Changes to a minibinder against a DUF4440 protein

A lone arginine stands out in this site on the DUF4440 domain-containing protein from Moraxella lincolnii. It sits on a surface built mostly of beta strands, where isoleucines and valines mix with lysines and small polar side chains, while a helix adds a glutamine and a tyrosine.

Target: MLSRALKYALIGSIAGVGIGLMTSTAQAVSPTQNDVYQYAAAMEQAVNSKNISGVSRLIDDDAIIVINRNGQANLNKDAYLKQLQKSWQSSGNYRYDIDVQNVIIAGDEAKVTIKTVEHFEKDGKPVVHTTISRTTLSLVNHQAMLLKAVSQVTIE

Starting binder, 88 residues: DIELEYLLEDVLPPDRADKFVEIFNKYVSDEDKVIEVTFGGDKYKLRLKEEDGKYIIIVEIEDPDENLDNMRDVLKDILKLIIEMFSD

Structure prediction before any mutation:
């Protein structure tokens, strides 16, 4: 039986807790601020088109996504993608807006504060979800990828 | 670009200052040793040096079209964010 915190669909959360990556030495290259903005643009496009493969390519296979709403849920990549896809099946007129608020680049990681706003219809009613995420990105094959995100979701 | 220097002990209390130094040394590469920051729409570069047993934080401001009178308070907020995001 799922907890009461898992009864409500959480949409647009991009969150996780990082665990050390087994990567090649080539992955020690530092992300740039441009890499962060390219990640954000790619994620926005993938989510707006409900492109699960596009989202999956931006998330590290070992990523941890923490969602805080009415309790805390820790999702691995597969669990997050399944929830996202399920939430998309029940929404109409979906629009996803992403805003990069803060970027901190140290070593081979970027710590990014991301605000997302989702607009959609559920049961004929407009719904707005606002999420603030603290994310960790690293560069893999010239692409910034999500390693970890911790999100706080607000429903209006 | 404008560079400002602050004693780290004048920006953060001792336990926070120690934590920031730990993060800086752990995550910043040996080459350039810089944390790049976008905060409040502005860009900063942070460097750390040690002189006579004290840490000095060097703040480079890339587009200084803002009033610099509150830079110490802005720096406090930036360092607090760095500690929060790298401690989890």

The arginine is the target's Arg134, and it begins in a salt bridge with Glu84 on the binder's second helix. The same helix lays Leu81, Ile82 and Phe86 against the target's Ile104. Alongside, the binder's second strand pairs with a target strand through backbone hydrogen bonds, from Glu36 to target Ile105 and from Thr38 to target Val103.

All structures and effects here are computed predictions, and binding was never measured. Each step applies changes to the template, the best design so far, which at first is the starting binder. The changed residues always belong to the binder.

The first step combines S29T, I35K and F86L. Ser29 lies in a loop with no lasting contact, Ile35 rests on the target's Ala106, and Phe86 covers its Ile104, Ala106 and Lys111. Predicted binding is greatly reduced, and the binder cannot be placed reliably. A charge and a smaller side chain arriving together may spoil the nonpolar cover over Ala106.

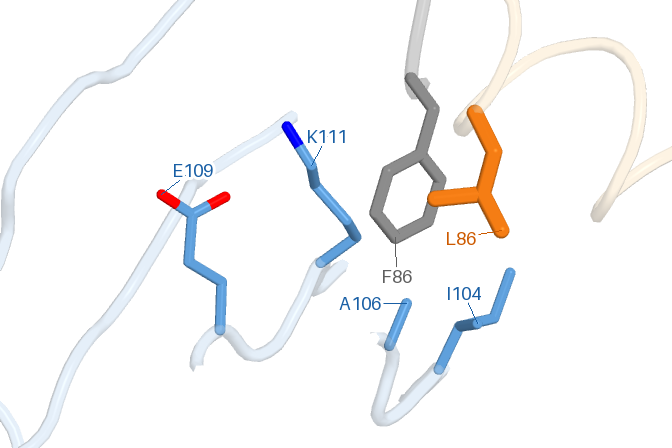
F86L, with the old side chain gray, the new one orange, and target Ile104, Ala106, Glu109 and Lys111 blue. Throughout, dashed lines are the polar contacts of just the one model drawn; some don't hold up in repeat predictions, and the text doesn't count them.

Next come F39L, L81Y and D88R. Phe39, on the pairing strand, grazes the target's Asn102, Leu81 lies against its Asn102 and Ile104, and the terminal Asp88 just reaches its Lys148. The variant is far inferior by the score. Yet Leu39 settles on Asn102, and Tyr81 keeps the leucine's partners while adding a hydrogen bond to target Thr113. Only Arg88 drifts free, so the contacts do not explain the loss.

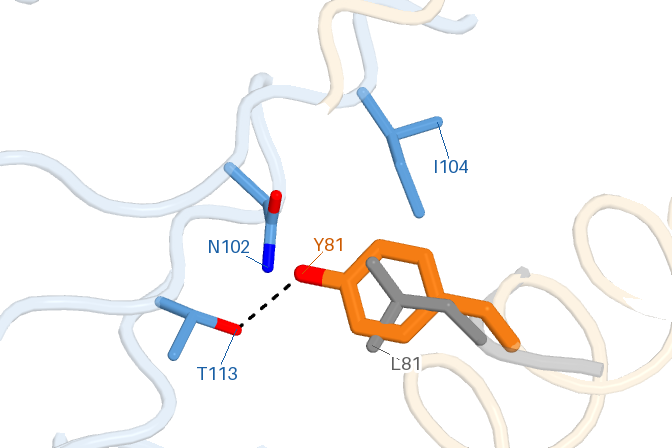
L81Y beside target Asn102, Ile104 and Thr113.

Step three joins F39L and D88R to E36H, at a strand position that holds target Ile105 through the backbone. Predicted binding is reduced. His36 preserves that bond, Leu39 again meets target Asn102, and Arg88 brushes target Lys148. Removing acids and placing an arginine near a lysine may be electrostatically unfavorable, though no single change can be blamed.

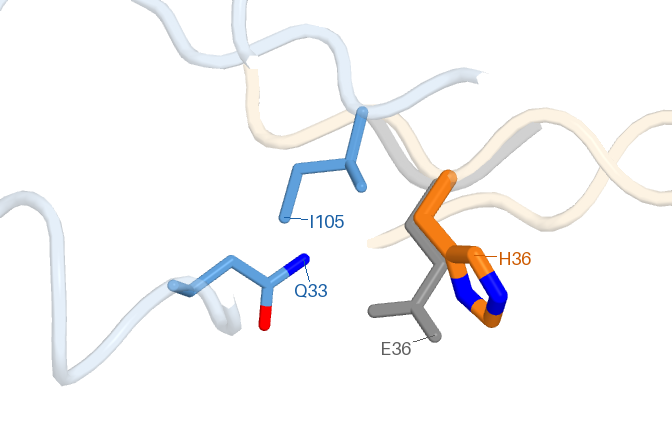
E36H with target Gln33 and Ile105.

Y27H, L81V and D88H follow. Tyr27, in the first helix, makes a backbone hydrogen bond to the target's loop residue Gly107, while Leu81 and Asp88 sit as before. By the score, the result is inferior. The Gly107 bond survives and His88 gains a backbone hydrogen bond with target Lys148, but Val81 hardly reaches target Ile104, and the binder's Phe86 slips off it. Thinner packing there is a plausible cost.

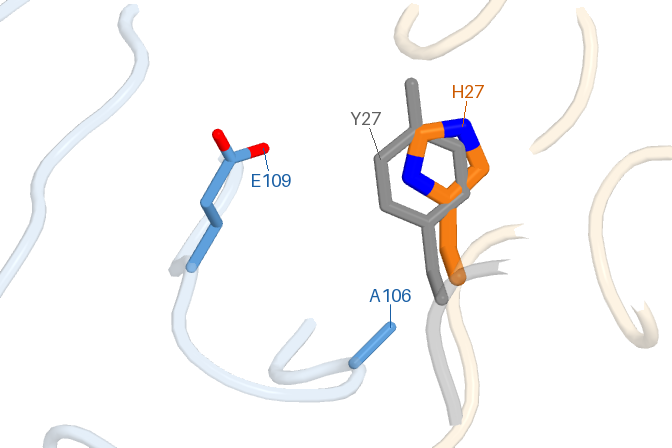
Y27H near target Ala106 and Glu109.

In step five, S29A alters the free loop, while L81A and I82E replace helix residues that lean on target Ile104. Predicted binding is sharply reduced, with no dependable arrangement of the complex. Alanine offers little surface, and a glutamate at 82 would probably have to shed water against a hydrocarbon side chain.

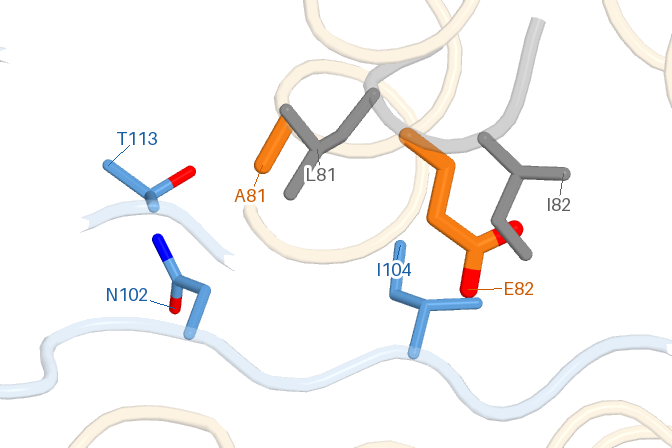
L81A and I82E with target Asn102, Ile104 and Thr113.

Step six brings Y27E, V37A and F86L. Tyr27 bonds to target Gly107, Val37 lightly touches the target's Gln33, Val103 and Ile104, and Phe86 spans its Ile104, Ala106 and Lys111. This design is much inferior by the score. Glu27 and Ala37 keep the old contacts, and the binder's Lys43 comes to rest on Gln33, but Leu86 no longer covers Ala106. The smaller side chains may also support the binder's own fold less well.

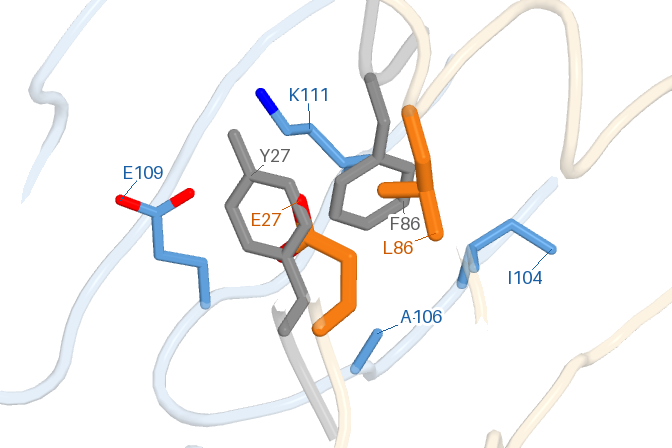
F86L and Y27E among target Ile104, Ala106, Glu109 and Lys111.

T38L, F39L and F86E are then tried together. Thr38 lies on target Val103 and hydrogen bonds to target Gln33, Phe39 skims target Asn102, and Phe86 occupies its patch beside target Lys111. Predicted binding is strongly reduced. The binder shifts, with Leu38 against Gln33 and Val103 and Leu39 against Asn102. Glu86 and Asp88 form salt bridges to the target's Lys111 and Arg134, but the bond to its Gly107 breaks. Ion pairs seem a poor substitute for the aromatic ring.

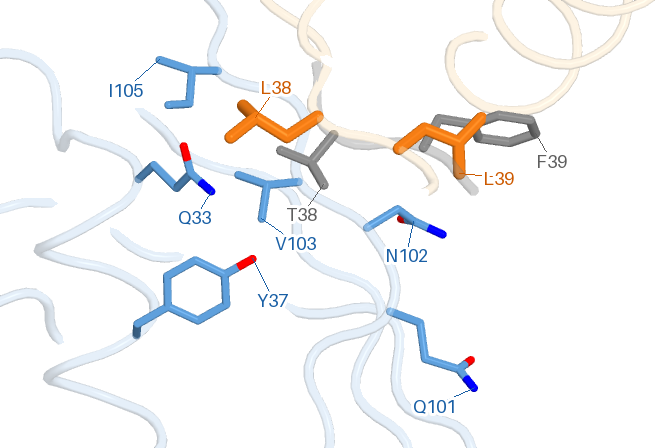
T38L and F39L facing target Gln33, Tyr37, Asn102 and Val103.

Step eight takes T38L with K43N and D88Q. Thr38 has its hold on target Gln33 and Val103, Lys43 on the third strand only grazes Gln33, and Asp88 is just within reach of target Lys148. Predicted binding is improved, and all three changes enter the template. The binder repositions, lifting Ile35 away from target Ala106. Leu38 keeps the packing and backbone bond with Val103, Asn43 takes over hydrogen bonding to Gln33, and Gln88 lies loosely by the target's Arg134, Lys148 and Val150. The gain may come from dividing the labor, leucine against valine and amide against amide.

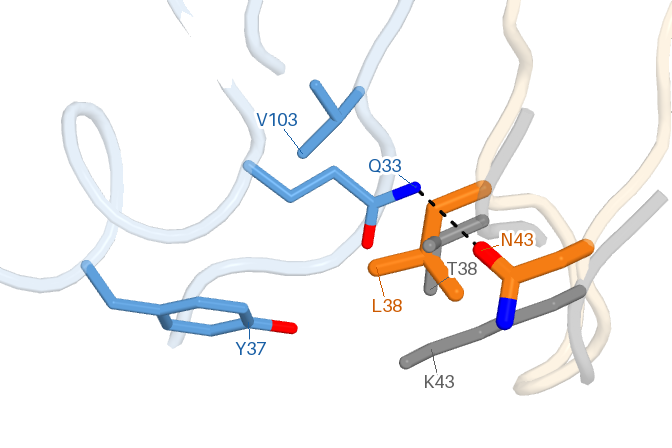
T38L and K43N with target Gln33, Tyr37 and Val103.

On this template, step nine makes V34S, F86L and Q88R. Val34, in a loop, brushes target Ile105, Phe86 still covers target Ile104, Ala106 and Lys111, and Gln88 has its light contacts. The score ranks the variant as inferior. Leu86 misses Ile104, Arg88 finds no stable partner, and the binder's Tyr27 trades its bond to target Gly107 for contact with Ala106. Leucine probably fills the ring's space imperfectly, and the target's basic residues may repel the arginine.

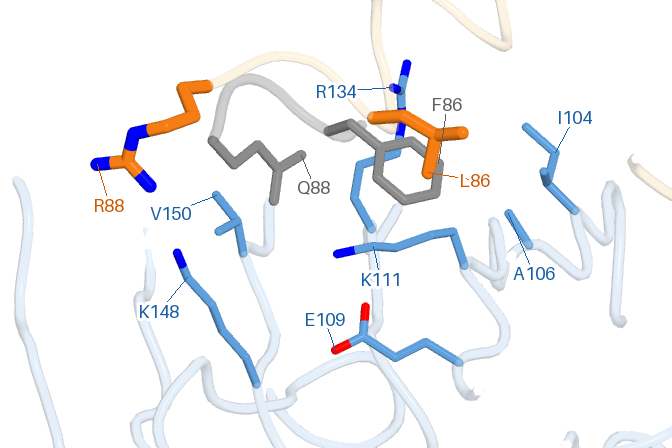
F86L and Q88R with target Ile104, Ala106, Lys111, Arg134 and Lys148.

Step ten consists of E31D, V37T and N43K. Glu31 is a loop residue without a regular partner, Val37 skirts target Gln33 and Val103, and Asn43 bonds to Gln33. Predicted binding is reduced by a wide margin. Lys43 gives up that hydrogen bond, and Thr37 meets target Ile104 as the binder's Phe86 leaves it. This fits a useful role for Asn43, although a hydroxyl beside the isoleucine could also cost something.

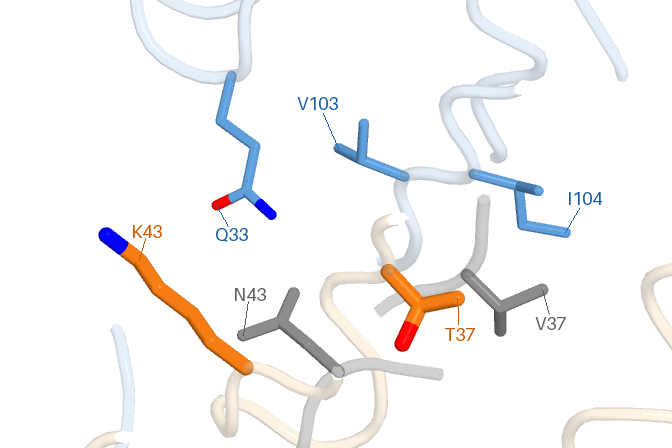
V37T and N43K near target Gln33, Val103 and Ile104.

I35H, E36I and Q88E come next. Ile35 now hovers near the target's Ile104, Ile105 and Ala106, Glu36 pairs with Ile105, and Gln88 grazes target Arg134. The outcome is far inferior by the score. The binder moves so that His35 takes the backbone bond to Ile105, Ile36 lies on Ile104, and Glu88 bridges to Arg134. The strand pairing appears to have slipped, which the added salt bridge does not offset.

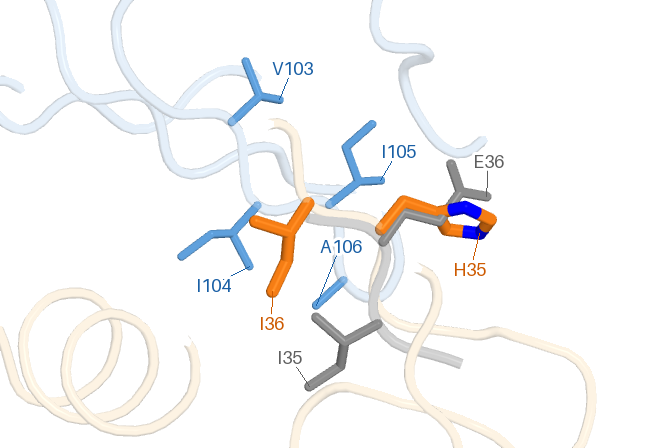
E36I and I35H along target Val103, Ile104, Ile105 and Ala106.

Step twelve introduces I35R, L38Q and E84K. Ile35 is close to target Ala106, Leu38 sits on target Val103, and Glu84 both lies against target Arg134 and pairs with its charge. Predicted binding is heavily reduced, and no trustworthy placement emerges. Likely the strand loses needed nonpolar surface while the lysine confronts a like charge.

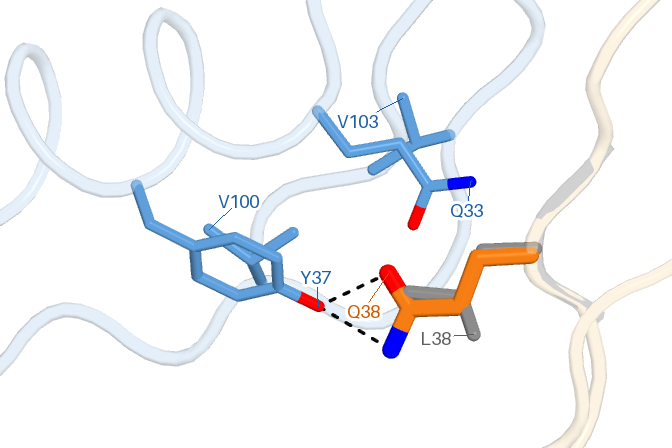
L38Q with target Gln33, Tyr37, Val100 and Val103.

E31D, in the free loop, is then combined with E84T and M85G. Glu84 engages target Arg134, and Met85 stretches across the target's Lys111, Val112 and Arg134. The design scores as inferior to the template. Thr84 scarcely reaches the arginine and Gly85 offers only a backbone hydrogen bond to Lys111, though the binder's Ile35 returns to target Ala106. Lost packing is the probable cause, and glycine may also fray the helix.

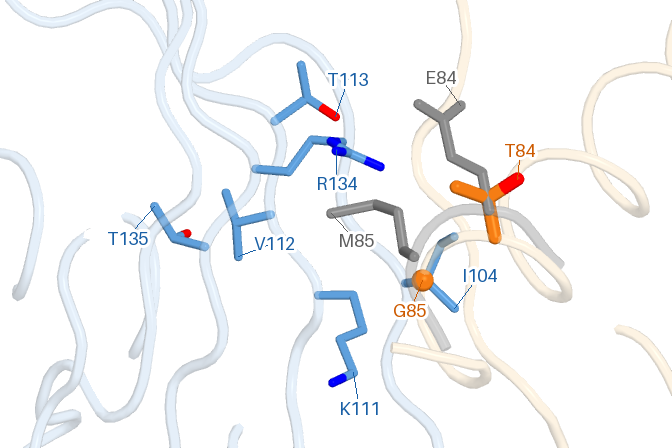
M85G and E84T opposite target Lys111, Val112 and Arg134.

Step fourteen makes E31Q in the same loop, F86K over target Ile104, Ala106 and Lys111, and Q88M at the lightly engaged terminus. Predicted binding is greatly reduced. Met88 settles on target Arg134 and Val150, but Lys86 retains only a glancing contact with Lys111. Exchanging a ring for a positive charge next to that lysine is the likeliest liability.

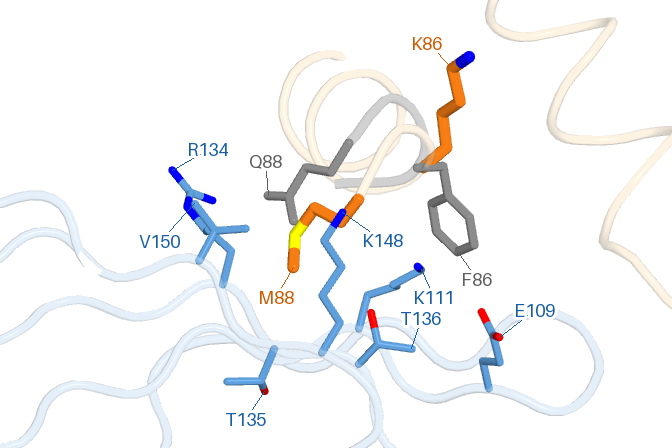
F86K and Q88M with target Lys111, Arg134 and Val150.

In step fifteen the changes are E31M, E36Q and E84M. Glu31 has no steady partner, Glu36 holds the backbone of target Ile105, and Glu84 pairs with target Arg134. By the score the variant is much inferior, and its position on the target is uncertain. There are no reliable contacts to interpret, but removing these acids may leave Arg134 without a countercharge.

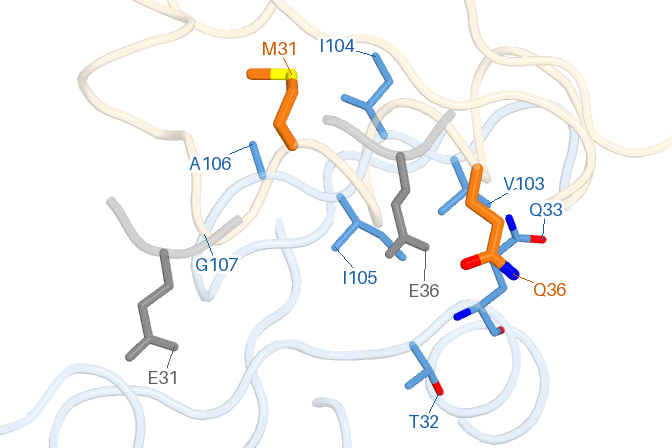
E36Q and E31M, overlaid on the template's pose, with target Gln33, Ile105, Ala106 and Gly107.

L81E, M85R and F86L all fall on the second helix. Leu81 contacts the target's Asn102 and Ile104, Met85 its Lys111, Val112 and Arg134, and Phe86 its Ile104, Ala106 and Lys111. Predicted binding is reduced. Glu81 stays on Ile104 and forms a salt bridge with Arg134. Arg85 hydrogen bonds to the backbone of target Thr135 but brings its charge close to Arg134, Leu86 leaves Ile104, and the bond to target Gly107 is lost. Repulsion and the missing ring may outweigh the new polar contacts.

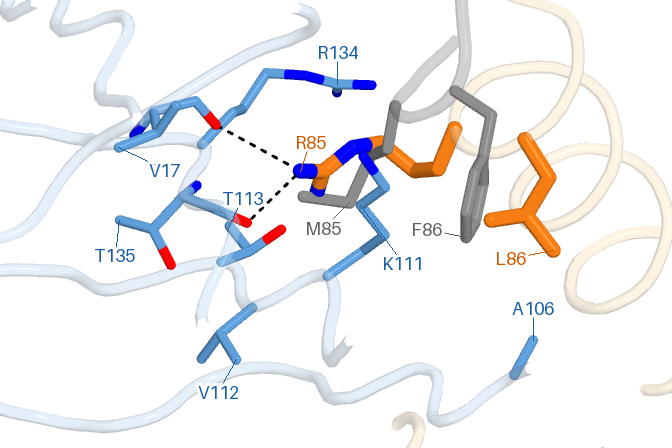
M85R and F86L with target Ala106, Lys111, Val112, Arg134 and Thr135.

Step seventeen sets L81E alongside F39W and E84I. In the template Phe39 rests on target Asn102, Leu81 on target Asn102 and Ile104, and Glu84 on target Arg134. The variant is superior by the score and becomes the template. Glu81 now supplies the salt bridge to Arg134, Ile84 lies against that arginine, and Trp39 covers Asn102. Although Phe86 leaves Ile104, the binder's Ile35, Val37 and Leu38 close onto the target's Ala106, Ile104 and Gln33 respectively. Moving the acid plausibly preserves the ion pair while allowing a closer fit, but the tryptophan's share cannot be separated.

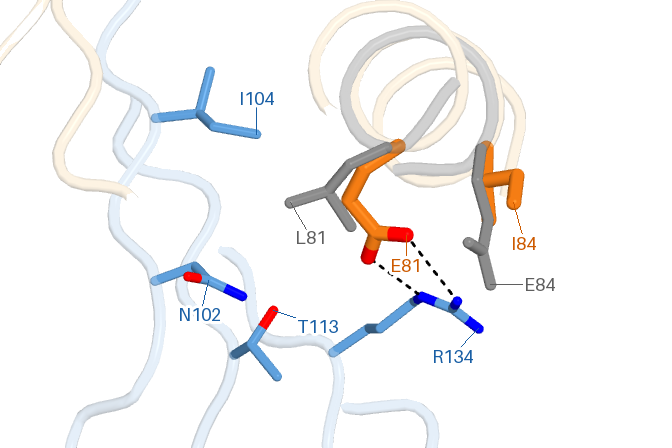
L81E and E84I with target Asn102, Ile104, Thr113 and Arg134.

This design is the best overall. It carries T38L, F39W, K43N, L81E, E84I and D88Q, its predicted binding is greatly improved over the start, and its interface is modelled with confidence.

Final binder: DIELEYLLEDVLPPDRADKFVEIFNKYVSDEDKVIEVLWGGDNYKLRLKEEDGKYIIIVEIEDPDENLDNMRDVLKDILKEIIIMFSQ

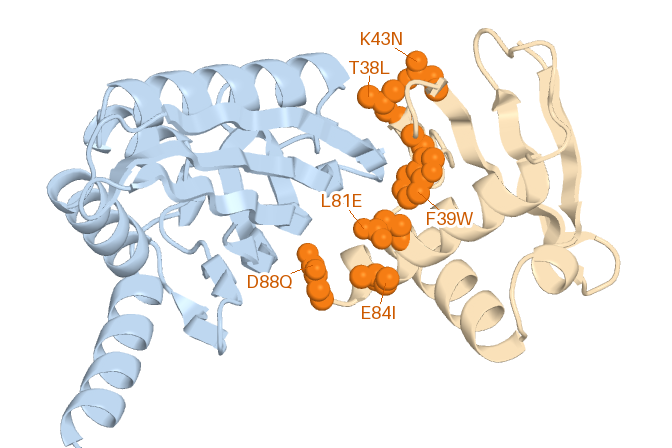
The final complex, with the target pale blue, the binder pale orange, and side chains that differ from the start as orange spheres.

The predictions favor a binder that pairs a strand with the target's Val103 and Ile105, through the backbone at positions 38 and 36, while position 27 bonds to target Gly107. The strand does best with nonpolar side chains: Ile35 on target Ala106, Val37 on Ile104, Leu38 among Gln33, Tyr37 and Val103, and an aromatic residue at 39 over Asn102. Neutral amides suit the edges, with Asn43 bonding to target Gln33 and Gln88 to the backbone of target Arg134.

On the helix, they favor Ile82 against target Ile104, Met85 and Phe86 around target Lys111, and an acid within reach of Arg134, best seen as Glu81 with Ile84 beside it. Because the changes came in groups, these preferences are inferences. The things to avoid appear to be replacing Phe86, putting charge at 35 or 82, disturbing the strand pairing, and bringing positive side chains toward the target's Lys111, Arg134 and Lys148.